# Substitutions in a minibinder against a barstar domain protein

The binder covers a surface of loops, strand edges and short stretches of helix, where aspartates lie among aromatic and aliphatic side chains. The target is a barstar (barnase inhibitor) domain-containing protein from Sphingomonadaceae. Nothing here was made or measured; all structures and binding effects are computed.

Target sequence: MKKDYEPLLSAGRHEMTIGDFETQFVVGLGGSSRSTIWQEFKTSVLQPLKQYQIPCELWLDGSFITKCPEPDDIDGSLMVLSEVIDNLDEDAFSYLKKFDDYNPGFDKCLDLFLCQLYPKAHPLHGGDNDPDGWAWQWSRERNSSWLKGFVVIPFR

Starting binder, 90 residues: SEEELLKALKDLKDEAQEKLKRDPTDAMKKFYRLINDLYVDAYYYVNKLKRAPSKEELRKKAEKIYEKFKDDPDIQKMIEKLKKIIEILQ

Predicted starting complex, target first:
Amino acid sequence: MKKDYEPLLSAGRHEMTIGDFETQFVVGLGGSSRSTIWQEFKTSVLQPLKQYQIPCELWLDGSFITKCPEPDDIDGSLMVLSEVIDNLDEDAFSYLKKFDDYNPGFDKCLDLFLCQLYPKAHPLHGGDNDPDGWAWQWSRERNSSWLKGFVVIPFR
Amino acid sequence: SEEELLKALKDLKDEAQEKLKRDPTDAMKKFYRLINDLYVDAYYYVNKLKRAPSKEELRKKAEKIYEKFKDDPDIQKMIEKLKKIIEILQ
């Protein structure tokens, strides 16, 4: 049975920079697994997102942002507007395929998936493709009425 | 038919979304994400949009989802519907 750890963030969206996240959740919480996972995350995710200049938001949750002493992974999703995706060159688009939930292109310590967002009038709008709906789902504890926060790192 | 594929996937996606609202388990979150992604791919395939997957790519994706969840008792009814979708993709 998975151990539940007390949430560190109040319910809802907590926007921060990469540096603030590292200070608070990597350096501040410590542990060898966080340091190891963070190096993989920087190399496999942060550097390529900056290299390809993909406008997006990275949403992070899970045990990595709790008092868990040795989390197994970083959990999250990459939120990208469909119009951004449609205009990517082939190299950038090929990189985004790594966020494939059933054939992931990342080390197992990165549990990340792509969430395409569509405007309200688009036929594919809704569900996972509507960030407000996901904020509600991500804020709930399993089997409880607790609300918890998640981290948002914007890439403009 | 392609119309049957889109309708079956839309119905399955909507059913998974409703189940997720009532019971937001980690398994249901993952299942819904994968089914929604499959539906988006099928939408691109049927409408012949840029970067659409092939029919074979759709079938392989559906089969991977089936294998991942076939033994989950909370998803079992929806897995049977996915099995019918895989048959359409033959």
């Amino acid at each position: 049975m998975k151990k539940d750890y007390e949430p560190l963030l109040s319910a809802g969206r907590h926007e921060m920079t990469i540096g603030d996240f590292e200070t608070q959740f990597v350096v501040g919480l410590g542990g060898s697994s966080r340091s190891t996972i963070w190096q993989e995350f920087k190399t496999s995710v942060l550097q390529p997102l900056k290299q390809y200049q993909i406008p997006c938001e990275l949403w992070l949750d899970g045990s990595f942002i709790t008092k868990c002493p040795e989390p197994d992974d970083i959990d999250g999703s990459l939120m990208v507007l469909s119009e951004v995706i449609d205009n990517l060159d082939e190299d950038a688009f090929s990189y985004l395929k790594k966020f494939d939930d059933y054939n992931p292109g990342f080390d197992k310590c990165l549990d990340l998936f792509l969430c395409q967002l569509y405007p309200k009038a688009h036929p594919l709008h809704g569900g996972d493709n509507d960030p407000d709906g996901w904020a509600w789902q991500w804020s709930r504890e399993r089997n409880s009425s607790w609300l918890k926060g998640f981290v948002v790192i914007p890439f403009r | 038919s392609e119309e049957e594929l889109l309708k079956a996937l839309k119905d399955l996606k909507d059913e998974a979304q409703e189940k997720l609202k009532r019971d937001p388990t980690d398994a249901m979150k993952k299942f819904y994400r994968l089914i929604n992604d499959l539906y988006v791919d099928a939408y691109y395939y049927v409408n012949k949009l840029k970067r659409a997957p092939s029919k074979e790519e759709l079938r392989k994706k559906a089969e991977k989802i089936y294998e991942k969840f076939k033994d989950d008792p909370d998803i079992q009814k929806m897995i049977e519907k996915l099995k019918k979708i895989i048959e359409i993709l033959q």

The binder's second helix supplies most of the starting contacts, with help from the following loop and third helix. Each step makes substitutions in the parent, the best design up to that point, and is compared with it.

Step 1. If I had to sum up the prediction for T25Q in a word, it'd be neutral. Position 25 sits in the loop before the binder's second helix, where neither threonine nor the longer glutamine keeps hold of the target. The parent stays.

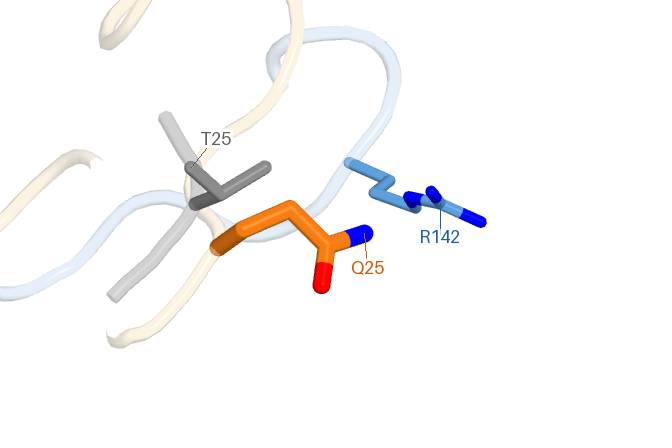
T25Q near target R142, with the old side chain in gray, the new one in orange and the target in blue. Here and below, any dashes link polar atoms that lie close in one sampled model; the text follows the consensus of the predictions, so the two can differ.

Step 2. With T25D, the modelled interaction is essentially undisturbed. Aspartate might have paired with nearby target R142, but it too finds no lasting partner. This loop position seems indifferent to the polar side chains tried, and T25 remains.

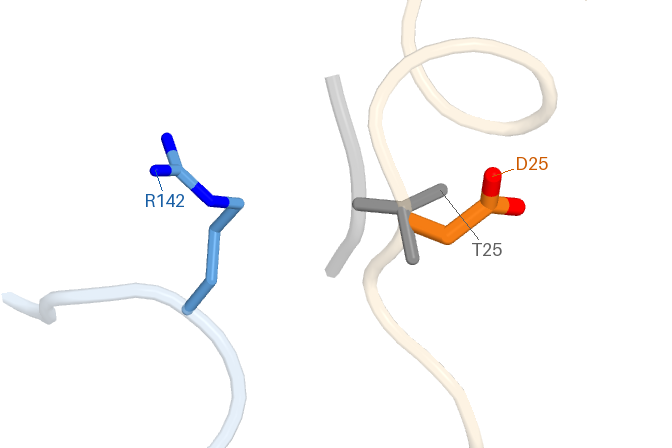
T25D beside target R142.

Step 3. After R51I+K64I, the binder is predicted to bind more loosely. From its loop, binder R51 hydrogen-bonds to the backbone of target I85 and L88, forms a salt bridge with E90 and lies against F93. Isoleucine keeps only the F93 contact. In the third helix, I64 settles against target Y102, which lysine only grazed. Losing the arginine's polar network is the likelier cost, though the substitutions are not separated. Both are dropped.

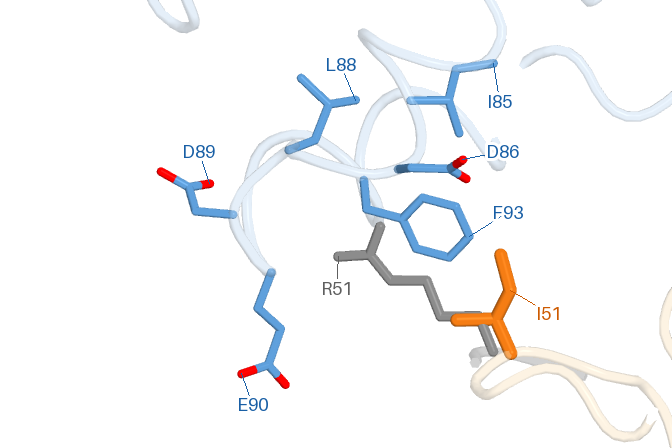
R51I with target I85, L88, E90 and F93.

Step 4. Bottom line on Y39H: predicted binding is about the same. Y39, in the binder's second helix, rests on target L124, and the smaller histidine hardly reaches it. That contact may be dispensable because binder V40 and Y43 also cover the leucine. The parent keeps Y39.

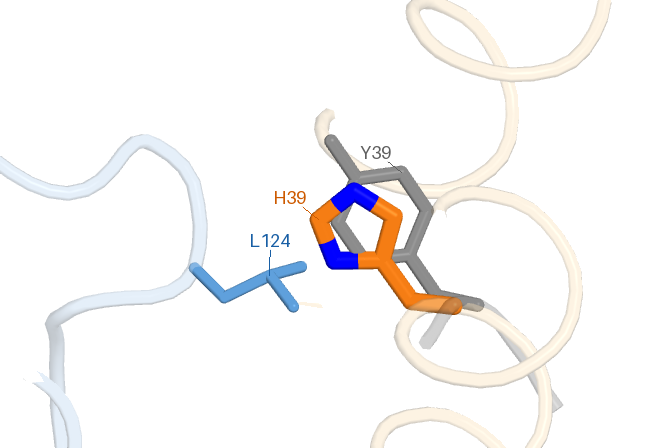
Y39H next to target L124.

Step 5. From what the model says, D26Y+Y32N likely has little effect on binding. Both lie early in the second helix. Y26 hydrogen-bonds to target D111, where aspartate had no steady partner, while N32 trades the ring's packing against target D128 for a hydrogen bond. Gains and losses may cancel, and neither substitution is kept.

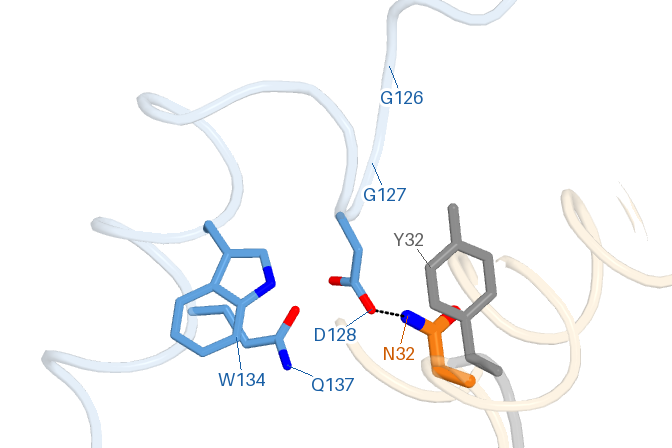
Y32N with target D128, W134 and Q137.

Step 6. In a word, the prediction for K21Q is neutral. Lysine in the binder's first helix has no regular contact, whereas glutamine leans on target W136. This peripheral touch apparently adds little, so the parent is unchanged.

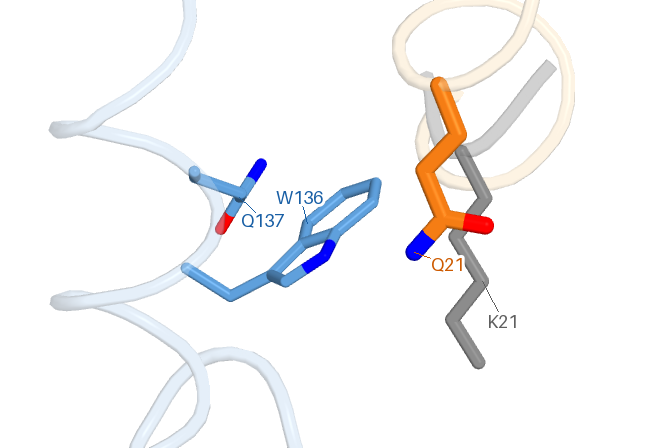
K21Q beside target W136 and Q137.

Step 7. Due to D37K, the modelled interaction is reinforced. In the middle of the second helix, aspartate only brushed target Y102; lysine lightly touches F99, D100, D101 and L114. I suspect that a positive charge simply suits this acidic neighborhood better. Elsewhere, binder K29 and R33 meet target W138 and binder Y44 hydrogen-bonds to Y118, while binder K30 and R33 give up their salt bridges to D101. K37 is carried forward.

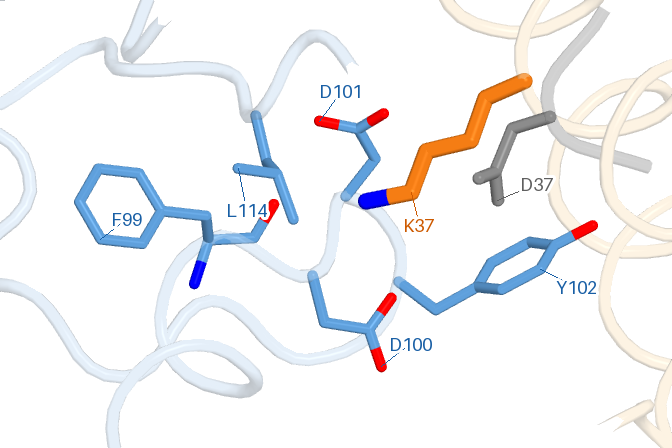
D37K among target F99, D100, D101, Y102 and L114.

Step 8. After D26N+L34E, the binder is expected to bind more loosely. Position 26 only skims target R142, before and after. L34, in the second helix, lies against target D101, and glutamate keeps that contact but puts one carboxylate beside another. Repulsion is a plausible cause, although this pair cannot prove it. Neither substitution survives.

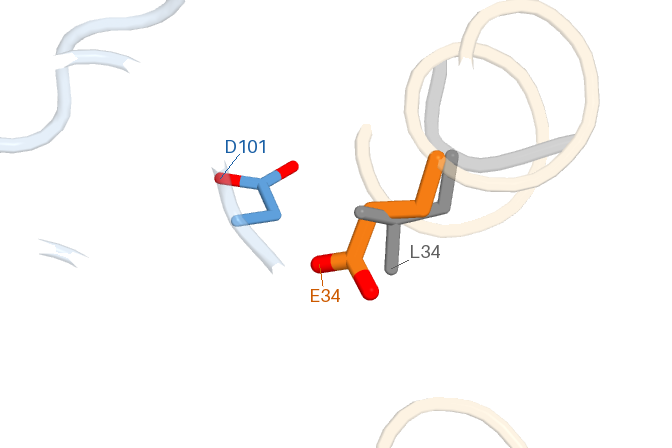
L34E beside target D101.

Step 9. Bottom line on D41Y: poorer predicted binding. Neither side chain at this second-helix position holds a target contact. The binder shifts, however, and its K29 loses target W138 while its Y32 loses D128. The local contacts do not explain the movement. The parent stands.

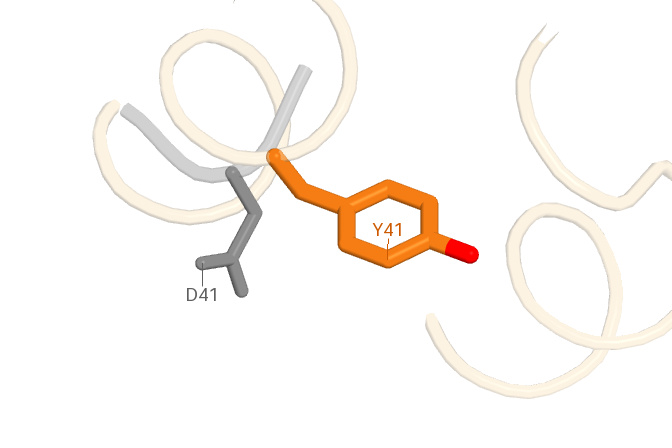
D41Y, with no target residue close enough to be drawn.

Step 10. From what the model says, D41Y+P53E likely enhances binding. This time Y41 lies against target D100 and hydrogen-bonds to it. In the loop after the second helix, where proline made no steady contact, E53 forms a salt bridge with target K97, despite sitting near the like charge of D100. Since tyrosine alone was worse, P53E makes the difference in this background, perhaps by holding the binder where the ring can reach D100. It is not tried alone. Both substitutions enter the parent.

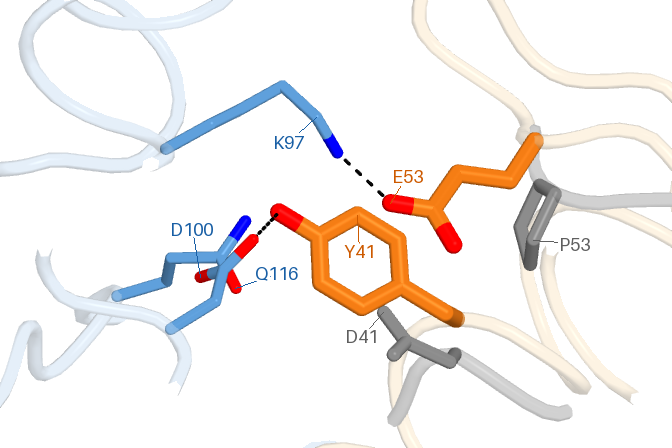
D41Y+P53E with target K97, D100 and Q116.

Step 11. My one-word summary of the prediction for Y32H is worse. In this parent, binder Y32 hydrogen-bonds to target Q137 and lies against Q137 and W138. Histidine rests on D128 instead, and binder L20 and K29 also lose W138. Tyrosine's reach may matter here, but asparagine was tolerated alongside D26Y in an earlier parent, so any preference seems to depend on context. Y32 stays.

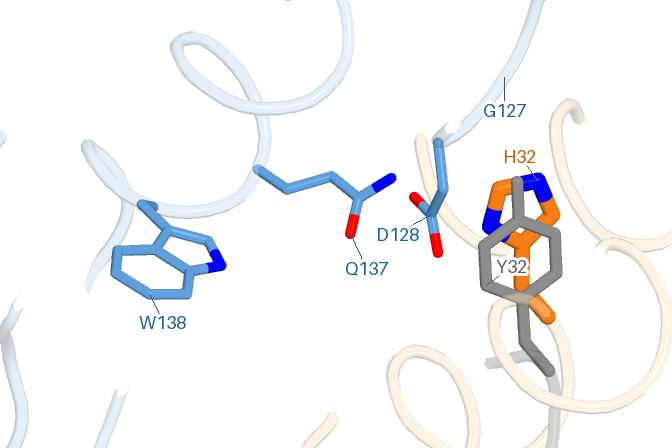
Y32H with target D128, Q137 and W138.

Step 12. Due to Y41Q, the predicted interaction is undermined. Glutamine keeps neither the hydrogen bond nor the packing with target D100, and binder K30 lets go of Y102 and D111. Binder R33 and K37 pair with target D101, without making up the loss. With E53 present, the tyrosine evidently contributes, and it is retained.

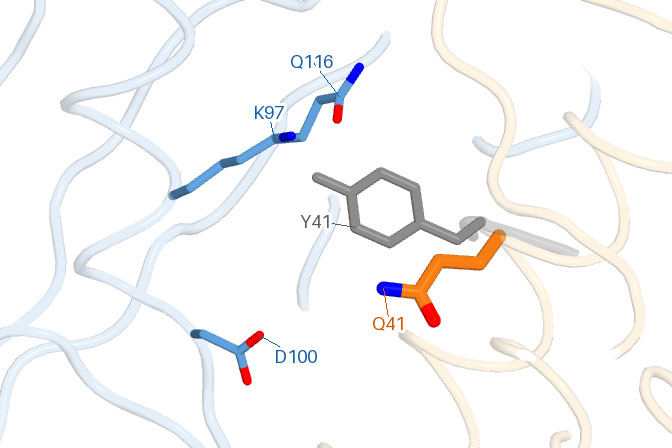
Y41Q with target K97, D100 and Q116.

Step 13. After R33I, the modelled binder likely binds more loosely. From the second helix, R33 hydrogen-bonds to target S77 and Y102, forms a salt bridge with D128, and lies along F113 and W138. Isoleucine finds aromatic company in F113, W134 and W138, but cannot replace the polar bonds, and the binder moves. The site appears to need arginine's charged tip as well as its hydrocarbon stem. The parent keeps R33.

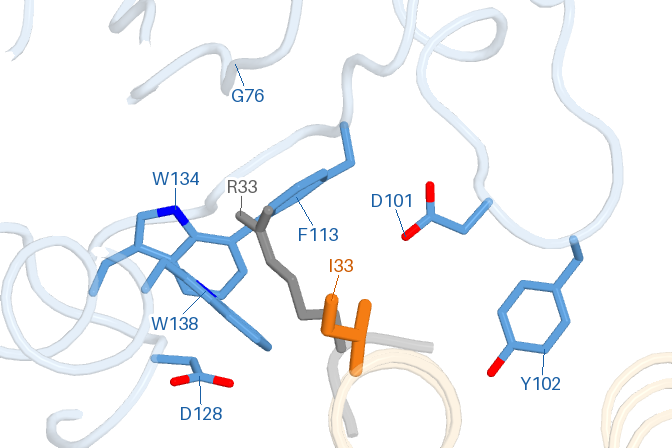
R33I among target Y102, F113, D128, W134 and W138.

Step 14. Bottom line on L34Y: binding is predicted to be poorer. Leucine sits against target D101 and F113. Tyrosine gains hydrogen bonds to the D101 backbone and, through its own backbone, to Y102, but leaves F113. Meanwhile binder R33 loses target S77 and pairs with D101. The bulkier ring probably disturbs its neighbors more than its new bonds repay, and L34 remains.

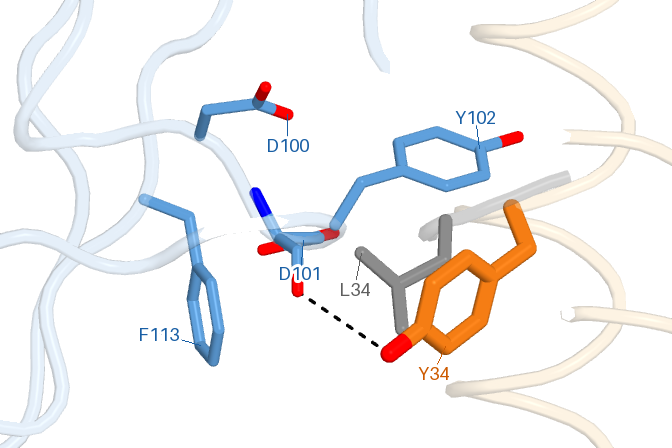
L34Y with target D101, Y102 and F113.

Step 15. From what the model says, V40S+Y41E likely diminishes binding. Binder V40 sits against target L124, whereas serine only glances off it, Y118 and N129. E41 loses the tyrosine's hold on target D100, and the binder shifts. Step 12 suggests that removing the tyrosine could be enough, so the serine's share is uncertain. Both are discarded.

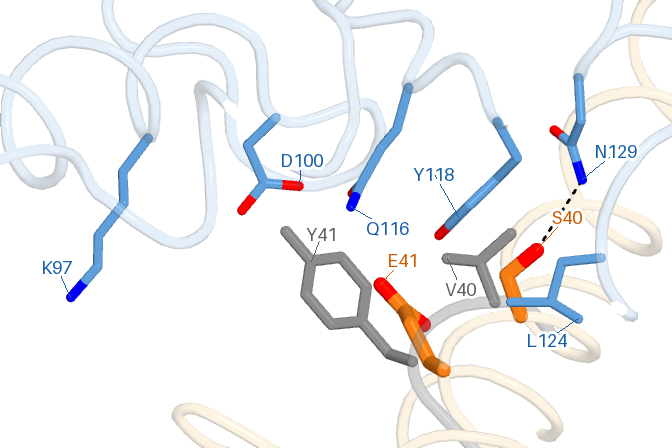
V40S+Y41E with target D100, Y118, L124 and N129.

Step 16. If I had to sum up the prediction for D14N+P24D+K61R in a word, it'd be better. Position 14, in the first helix, stays out of contact, and D24, in the following loop, just brushes target N143. In the third helix, R61 keeps lysine's salt bridge to target D100 and adds packing against it, though it remains near the positive K97. Binder K37 also gains a hydrogen bond to target Q116. Arginine offers the most visible explanation, but the credit belongs to the set, and all three are kept.

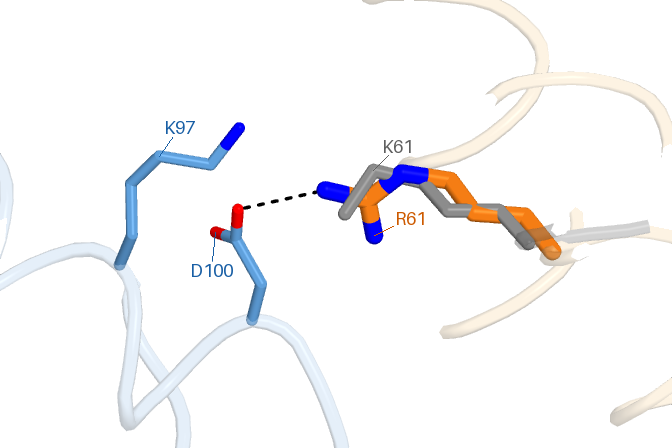
K61R with target K97 and D100.

Step 17. With K21R+R61M, the modelled interaction is undermined. Position 21 loses only a faint touch on target N143. Methionine at 61 cannot form the D100 salt bridge and rests on Y102 instead. The binder shifts, its K30 losing target Y102 and D111 and its R33 losing S77. I would suspect the missing charge at 61, though the pair leaves that open. The parent is unchanged.

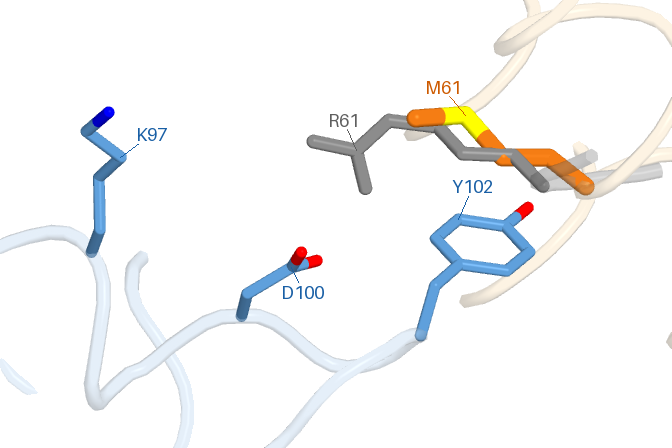
R61M with target K97, D100 and Y102.

The best design overall comes from step 16 and carries D14N+P24D+D37K+D41Y+P53E+K61R. It is predicted to bind far better than the start, and its interface is modelled with confidence.

Final binder: SEEELLKALKDLKNEAQEKLKRDDTDAMKKFYRLINKLYVYAYYYVNKLKRAESKEELRKRAEKIYEKFKDDPDIQKMIEKLKKIIEILQ

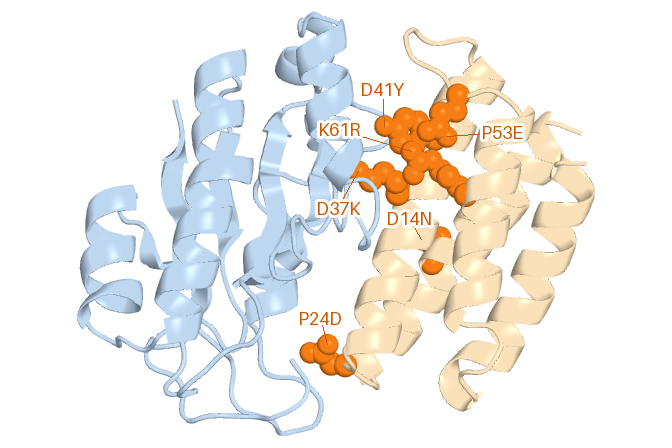
The final complex, with the target in pale blue, the binder in pale orange and side chains that differ from the start as orange spheres.

What the predictions favor against this target is a helix that offers long, positive side chains to the acidic surface. Binder R33 joins target S77, Y102, F113 and D128, while K37 reaches D100, F113, L114 and Q116. Target D100 is further held by binder Y41 and R61, with the tyrosine helping only when E53 is there to pair with target K97. Toward the edges, binder K29, K30 and K64 meet target D61, D111 and D101, although their individual worth is untested.

The modelled interface also favors leucine at binder position 34 and, in the later parent, tyrosine at 32. Binder V40, Y43 and Y44 give target L124 a hydrophobic cover, and R51 appears to anchor the loop near target E90 and F93. Positions 21, 25 and 39 tolerate the single substitutions tried.

The predictions argue against acidic residues at binder positions 34 and 37, extra bulk at 34, and hydrophobic replacements for the arginines at 33, 51 and 61, though some of that evidence comes from paired substitutions. Nor is a new contact necessarily progress: salt bridges from binder R33 or K37 to target D101 repeatedly appear in designs predicted to bind less well, usually as other contacts are lost.